Interviewer: The methionine at the very tip of the target chain sits among several binder side chains. What are these two proteins? I have their sequences.

Target: MLRIIVSQDRQIARLSPLLILPQFQGRGYAQQMLRDIEIFYPSITTWHLDTIAEEKKLVHLYRKMGYVQDTTKITAIKPGMTIIYFYKTISK

Starting binder: SPNNLEPGFQDKQGNVIFVFFFAPDMTVEDQAESVVADFKEMKAKGEPISKKLKKLLKKVVKAYKKGDKKAIKKIFKQLRKYGKKQ

Modelled complex:
């Protein structure tokens, strides 16, 4: 599952969360969804996300897919749950 | 806060488009399980949730626990309609 929020002018979006149930993991669905949203929303110039830093597999996936961390933003919710922020700028 | 929308996520009138994507081989119950897990994570992260969205997500939790496929489908229609208005 992937949930997105898109601005009305369709230039900016945030994705949260990318969640794959255990029985669907290992099928490339997370990577496919990240590619597909760019195709479905070609007007988006910047994709934003927030993720739990301790979720190492997701963090690795976002970096692999061209997402860059915004190191100016970090939010500690509680021990073991630190929110970090990523963005991806799309060239047209 | 980390759960607030950035100023660029809304148009000048504050409207937001909200969309769910599911894997192609998910049943409606698998979809509901994913939405229940998402709602749990929203709460754990302290993500602000509108009263209307929260009411719909609570209905998904209830229908999922009952295994009520018809109720899940009805609530998902309401969620899609909510997303078009936001």
């Amino acid at each position: 599952m992937l949930r997105i929020i898109v601005s009305q002018d369709r230039q900016i979006a945030r994705l949260s969360p990318l969640l794959i149930l255990p029985q669907f993991q290992g099928r490339g669905y997370a990577q496919q969804m990240l590619r597909d949203i760019e195709i479905f929303y070609p007007s988006i110039t910047t994709w934003h996300l927030d993720t739990i830093a301790e979720e190492k597999k997701l963090v690795h996936l976002y970096r692999k897919m061209g997402y860059v961390q915004d190191t100016t933003k970090i939010t500690a919710i509680k021990p073991g749950m630190t929110i970090i922020y990523f963005y991806k700028t799309i060239s047209k | 806060s980390p759960n607030n929308l950035e100023p660029g996520f809304q148009d000048k009138q504050g409207n937001v488009i909200f969309v769910f994507f599911f894997a192609p081989d998910m049943t409606v119950e698998d979809q509901a399980e994913s939405v229940v897990a998402d709602f749990k994570e929203m709460k754990a992260k302290g993500e602000p949730i509108s009263k209307k969205l929260k009411k719909l997500l609570k209905k998904v939790v209830k229908a999922y626990k009952k295994g009520d496929k018809k109720a899940i489908k009805k609530i998902f229609k309401q969620l899609r309609k909510y997303g078009k208005k936001q």

Designer: The target is a GNAT family acetyltransferase from Lacticaseibacillus. The 86-residue minibinder pairs a strand with the target's first strand and lays a helix nearby, and both touch that methionine, Met1. All structures here are predicted, and every effect comes from a computed assessment of the interface, with nothing measured. Each step is compared with the best design so far, the reference.

Interviewer: The first change is Gly8 to Asn, in a binder loop that just grazes target Ser7. Where does it land relative to the reference?

Designer: On par, in the prediction. The asparagine finds no lasting partner on the target, so glycine stays.

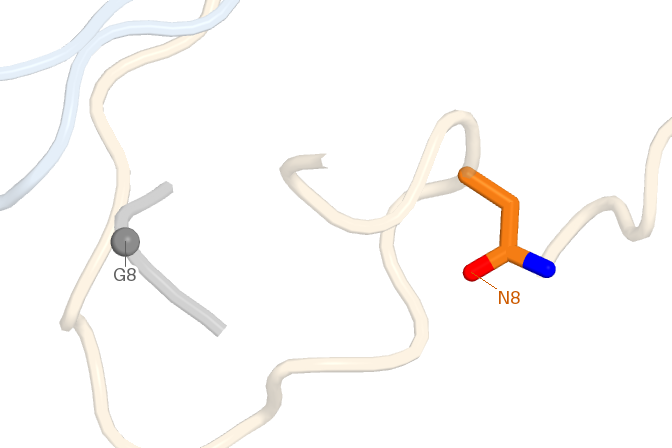
Gly8 to Asn, old binder overlaid on the new pose, with old in gray and new in orange; target residues, otherwise blue, are too distant to appear. Only one of the repeated predictions is pictured each time, with dashes for its possible hydrogen bonds; the description keeps to bonds found in a majority of the models.

Interviewer: Next come Ala23 to Met, Met42 to Asp and Lys45 to Trp. On the target, the loop alanine touches Tyr29, the helix methionine meets Arg3, and the lysine pairs with Asp50 and leans on Ile83. Helpful, harmful or neutral?

Designer: Predicted to hurt badly, leaving no reliable placement for the binder. Trading a salt bridge for a bulky ring could contribute, but the three effects can't be separated.

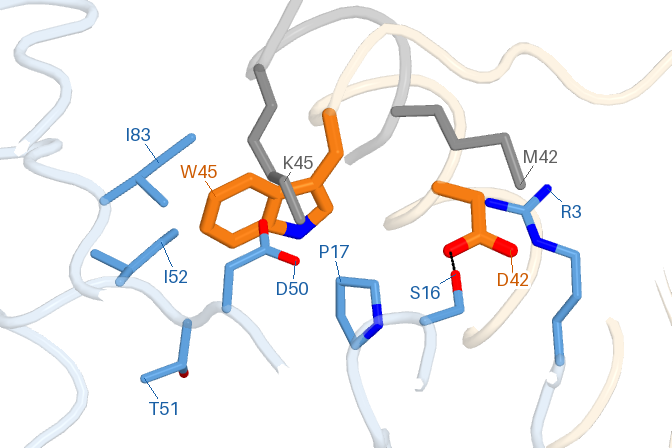
Lys45 to Trp and Met42 to Asp, near target Arg3, Asp50 and Ile83.

Interviewer: Binder Phe21 makes a backbone hydrogen bond to target Leu2, and rests against it, Ile4, Ile37, Phe40 and Tyr41. Does Phe21 to Ile strengthen or weaken the complex?

Designer: Neither, as modelled. Isoleucine keeps the backbone bond and the Ile4 contact, so the ring's wider reach seems dispensable in this pose.

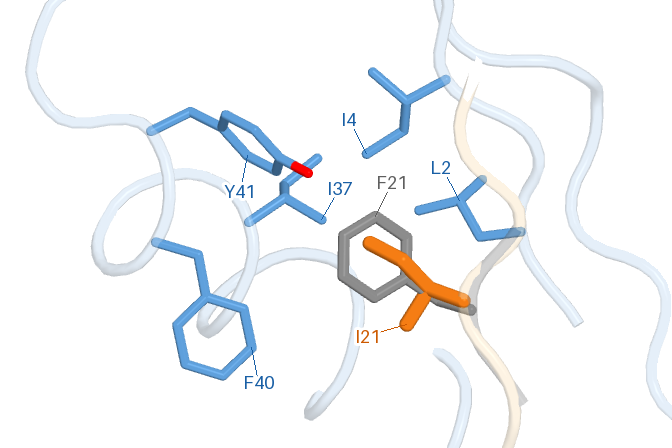
Phe21 to Ile, with target Leu2, Ile4, Ile37, Phe40 and Tyr41.

Interviewer: Now Phe20 to Tyr, Asp30 to Pro and Glu47 to Asp. The strand phenylalanine touches target Met1 and Arg3, the helix aspartate meets target Phe24, and the loop glutamate forms salt bridges with target Arg3 and Arg14. Where does this variant land?

Designer: Far below the reference, with no dependable predicted pose. Proline may disrupt the helix, and the shorter acid may miss the arginines, though no single change can be blamed.

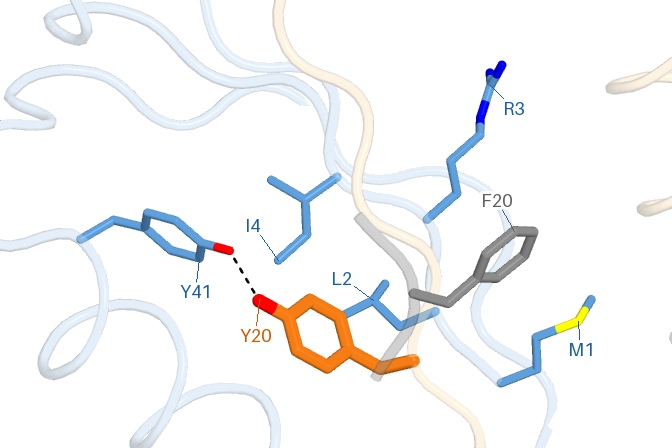
Phe20 to Tyr, with target Met1, Arg3 and Tyr41.

Interviewer: How do you rate Phe18 to Asn, Ala23 to Ile and Asp38 to Leu? The strand phenylalanine lies against target Arg3 and the alanine against target Tyr29, while the helix aspartate touches target Met1 and pairs with Arg3.

Designer: They help in the prediction, and become the new reference. The pose shifts, with binder Asn18 taking over from Val19 the backbone bond to target Ile4. Ile23 reaches target Ile20, Phe24 and Tyr29, and Leu38 covers target Met1, Arg3 and Pro17. Broader nonpolar contact plausibly outweighs the lost salt bridge, but the credit belongs to the group.

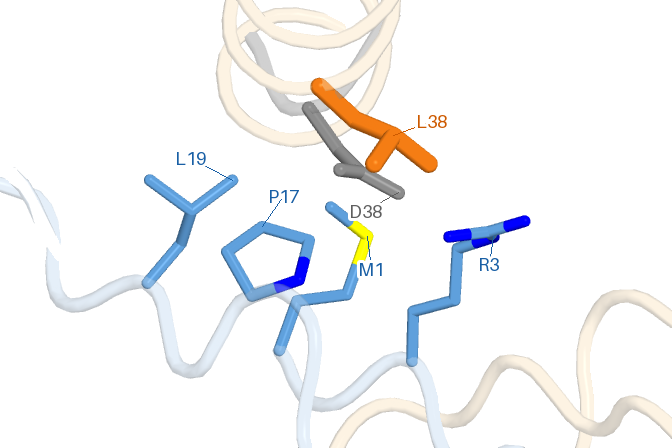
Asp38 to Leu, with target Met1, Arg3, Pro17 and Leu19.

Interviewer: With that leucine on target Met1, Arg3 and Pro17, does Leu38 to Phe strengthen or weaken the complex?

Designer: It is expected to do neither. The ring meets the same residues, suggesting that either hydrophobic shape fits. Leucine stays.

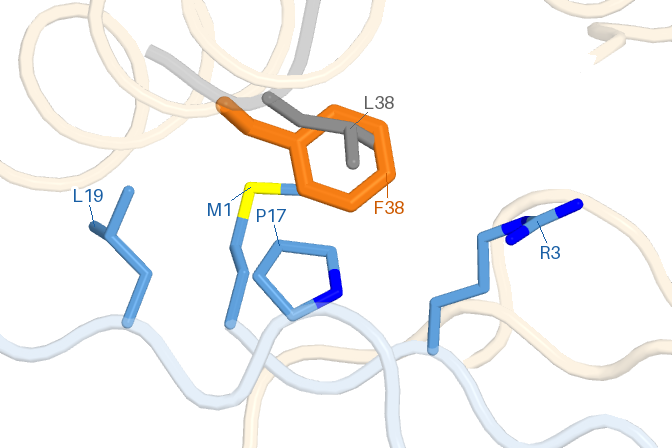
Leu38 to Phe, with target Met1, Arg3, Pro17 and Leu19.

Interviewer: Ser34, on the binder helix, sits against target Met1. Where does Ser34 to Lys land?

Designer: Far below the reference, and the prediction no longer settles on a trustworthy pose. A long, charged side chain probably fits poorly against this nonpolar surface.

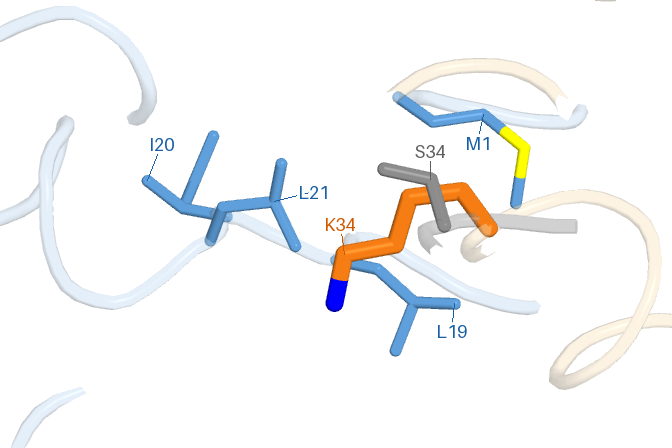
Ser34 to Lys, with target Met1, Leu19, Ile20 and Leu21.

Interviewer: Farther along the helix, Ala44 touches target Met81. Does Ala44 to Phe help, hurt or make no difference?

Designer: It comes out neutral in the model. The ring still touches only Met81, so its bulk brings no new partner.

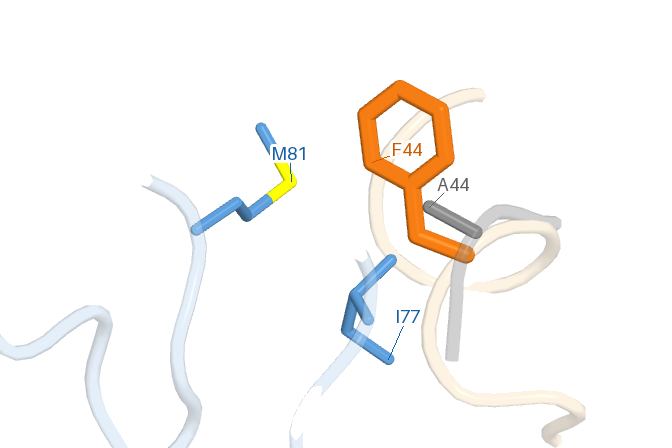
Ala44 to Phe, with target Ile77 and Met81.

Interviewer: Back at the serine beside target Met1, does Ser34 to Val strengthen or weaken the complex?

Designer: Neither, by prediction, although valine adds target Leu19 and Leu21. The position apparently accepts small, uncharged residues without rewarding the extra contact.

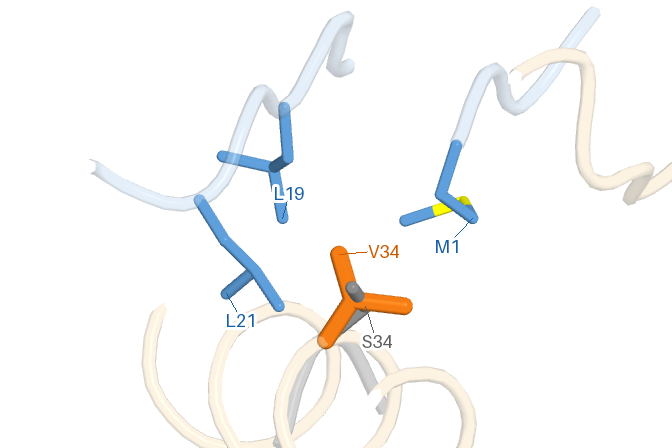
Ser34 to Val, with target Met1, Leu19 and Leu21.

Interviewer: And Ala44 to Leu, again replacing the alanine on target Met81? Above the reference, below or level?

Designer: Above it in the prediction, so Leu44 is carried forward. It still touches Met81, while binder Leu5 gains target Asp36, Ile37 and Phe40, and some strand contacts drop away. Leucine may fit the methionine better than a methyl group or a rigid ring does, but the contacts don't settle that.

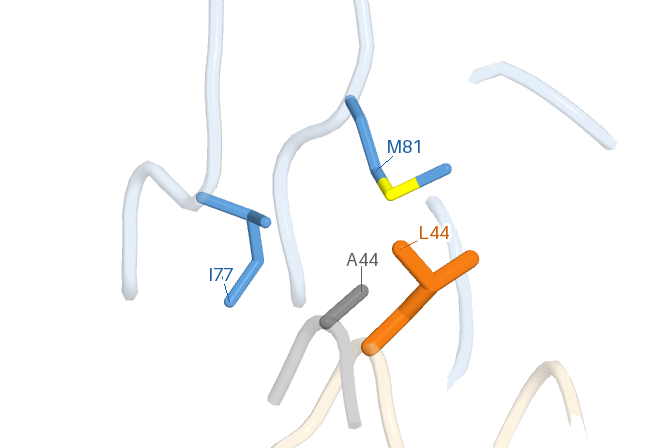
Ala44 to Leu, with target Ile77 and Met81.

Interviewer: Binder Asn18 now hydrogen-bonds to target Arg3. How do you rate Asn18 to Phe, restoring the original residue?

Designer: It is predicted to hurt. The ring rests on Arg3 without that bond, and binder Asn15 loses its backbone pairing with target Gln8. An aromatic group may sit awkwardly on the shifted strand.

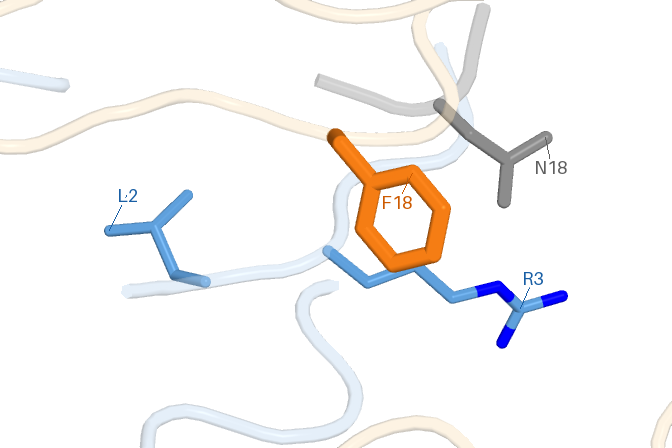
Asn18 to Phe, old binder overlaid on the new pose, with target Leu2 and Arg3.

Interviewer: Glu41, on the binder helix, lies against target Pro17 and Ile52. Does Glu41 to Tyr strengthen or weaken the complex?

Designer: It weakens the modelled complex. Yet tyrosine keeps both partners, adds target Ile83 and hydrogen-bonds to target Asp50. Those contacts don't explain the decline.

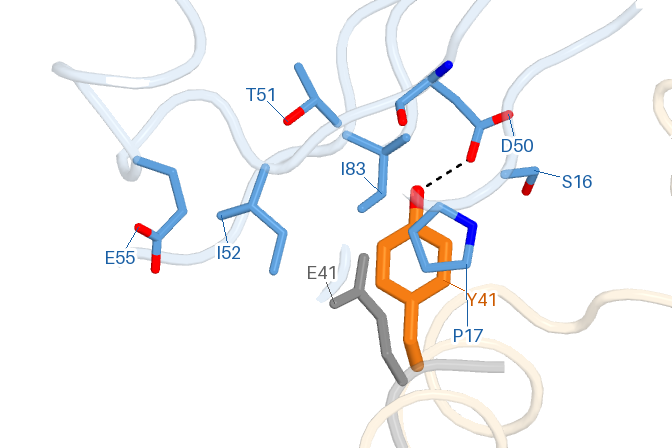
Glu41 to Tyr, with target Pro17, Asp50, Ile52 and Ile83.

Interviewer: Asn3, in the binder's opening loop, only brushes target Asp36. Where does Asn3 to Arg land?

Designer: Below the reference, as computed. Arginine forms no stable contact, despite the nearby acid. Binder Leu5 also leaves the target as strand contacts return, so the cause is unclear.

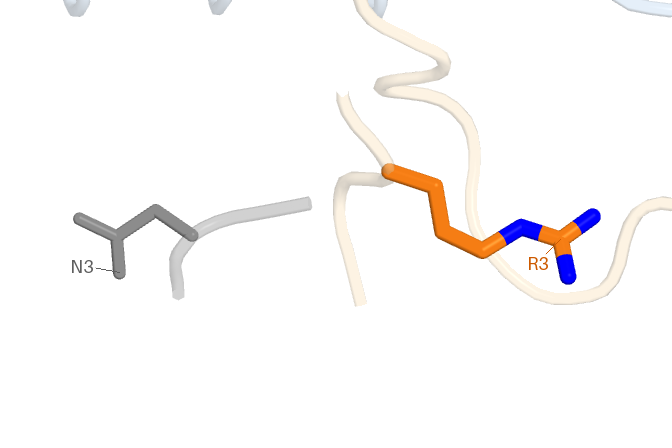
Asn3 to Arg, old binder overlaid on the new pose, with no target residue near enough to draw.

Interviewer: Binder Glu47 bridges target Arg3 and Arg14, but also sits near the like charge of target Asp50. Is Glu47 to Phe helpful, harmful or neutral?

Designer: Very harmful, in the prediction. The ring touches target Ser16 and both salt bridges vanish. Pairing with the arginines seems worth much more than relieving any repulsion from Asp50.

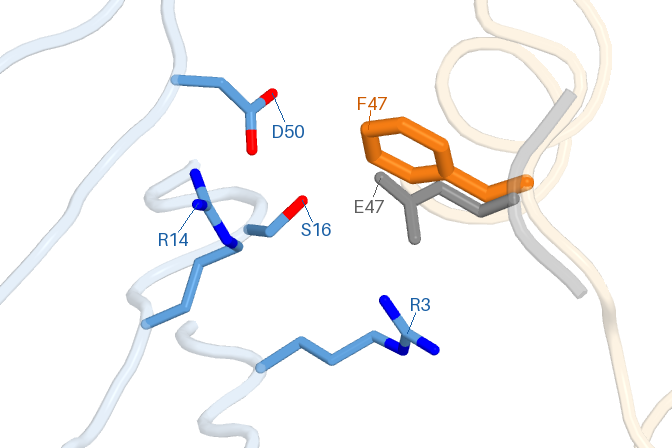
Glu47 to Phe, with target Arg3, Arg14, Ser16 and Asp50.

Interviewer: Just past the binder strand, Phe22 touches target Met1. Does Phe22 to Trp strengthen or weaken the complex?

Designer: It is expected to weaken it. Tryptophan lies against target Met33 and Asp36, hydrogen-bonding to the latter, and the pose shifts. The larger ring may not fit where phenylalanine does.

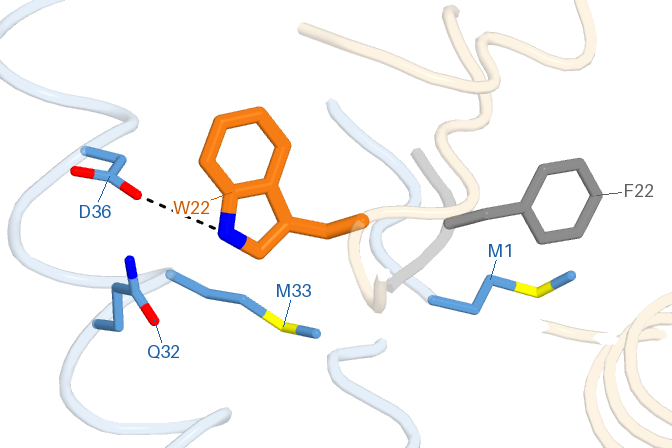
Phe22 to Trp, with target Met1, Gln32, Met33 and Asp36.

Interviewer: Asn18 to Leu replaces the strand asparagine bonded to target Arg3. Where does that land?

Designer: On par in the model, so asparagine stays. Leucine also rests on Arg3 without the hydrogen bond, which suggests that phenylalanine's trouble here lies more in its size or shape than in losing that bond.

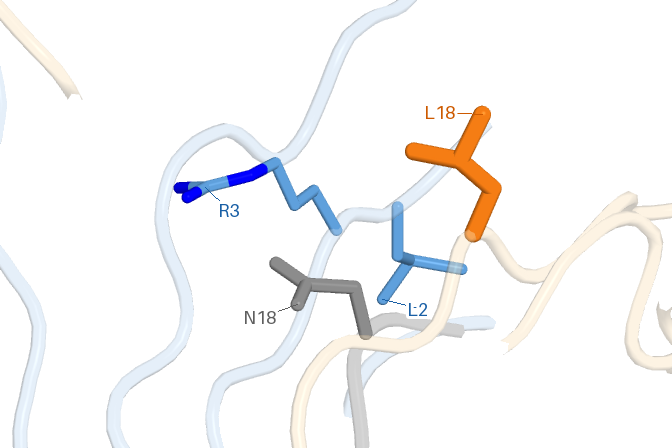
Asn18 to Leu, old binder overlaid on the new pose, with target Leu2 and Arg3.

Interviewer: Binder Glu6, in the opening loop, has no persistent target contact. How do you rate Glu6 to Met?

Designer: It is predicted to help, and joins the reference. Methionine has no steady partner either. Binder Val16 regains a backbone bond to target Val6, and binder Leu5 loses its contacts. Similar rearrangements accompany changes that hurt, so the gain remains unexplained.

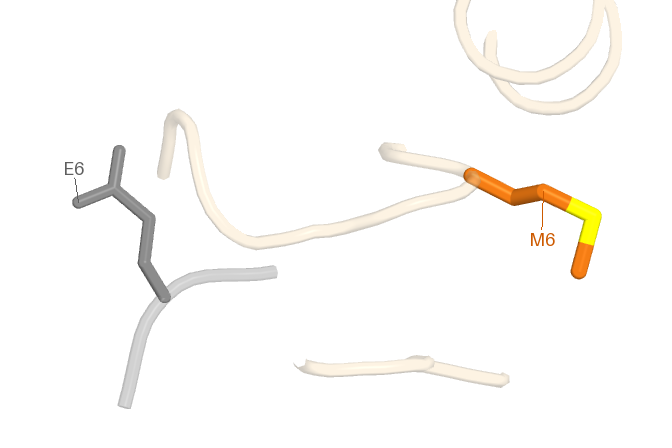
Glu6 to Met, old binder overlaid on the new pose, with no target residue near enough to draw.

Interviewer: Binder Lys45 still pairs with target Asp50 and leans on target Ile83. Does Lys45 to Ser strengthen or weaken the complex?

Designer: It weakens the predicted complex. Serine holds neither partner, presumably because it lacks both the charge for the acid and the length to reach the isoleucine.

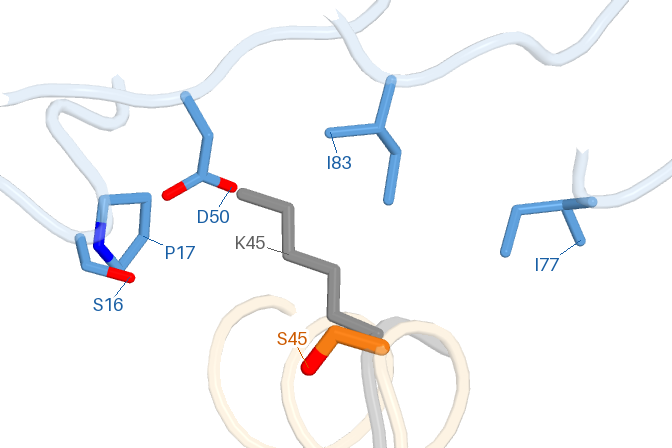
Lys45 to Ser, with target Ser16, Asp50 and Ile83.

Interviewer: Now Asn18 to Thr, Phe22 to Val and Glu47 to Met. In this reference, the asparagine bonds to target Tyr41 and the Ile4 backbone. The phenylalanine nestles among target Met1, Leu2, Leu18, Ile20, Tyr29 and Met33, and the glutamate holds both arginines. Where does the variant land?

Designer: Far below, by prediction. Threonine keeps both bonds, but valine retains only Met33, and the new methionine merely touches target Ser16. Lost packing and lost salt bridges are both plausible causes, and the latter agrees with Glu47 to Phe.

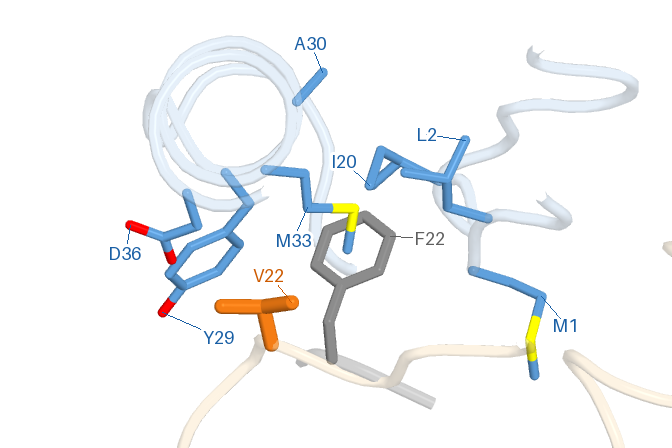
Phe22 to Val, with target Met1, Leu2, Ile20, Tyr29 and Met33.

Interviewer: Which design comes out best overall?

Designer: The one carrying Glu6 to Met, Phe18 to Asn, Ala23 to Ile, Asp38 to Leu and Ala44 to Leu. It is predicted to be far better than the start, with a confidently modelled interface.

Final binder: SPNNLMPGFQDKQGNVINVFFFIPDMTVEDQAESVVALFKEMKLKGEPISKKLKKLLKKVVKAYKKGDKKAIKKIFKQLRKYGKKQ

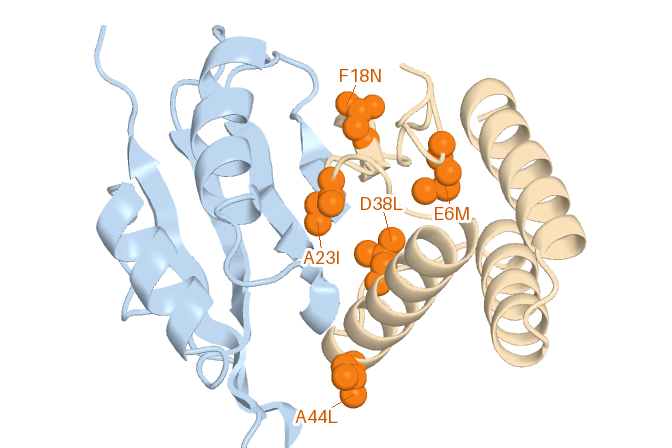
The final complex, with the target pale blue, the binder pale orange and side chains that differ from the start as orange spheres.

Interviewer: So what does this target want from a binder?

Designer: The predictions favor a strand whose residues 16, 18 and 20 pair with the backbone of target Val6, Ile4 and Leu2, flanked by hydrophobic side chains. Binder Phe22 and Ile23 cover the patch around target Ile20 and Tyr29, leucine or phenylalanine at 38 covers target Met1 and Pro17, and leucine at 44 meets target Met81. They also favor two charged anchors: binder Glu47 for target Arg3 and Arg14, and binder Lys45 for target Asp50. Binder position 34 does best small and uncharged, and Met6 helps for no evident reason.

On the binder, they argue against removing either anchor, placing lysine at 34 or arginine at 3, and introducing phenylalanine at 18, tryptophan at 22 or tyrosine at 41, even where the larger residue makes new contacts.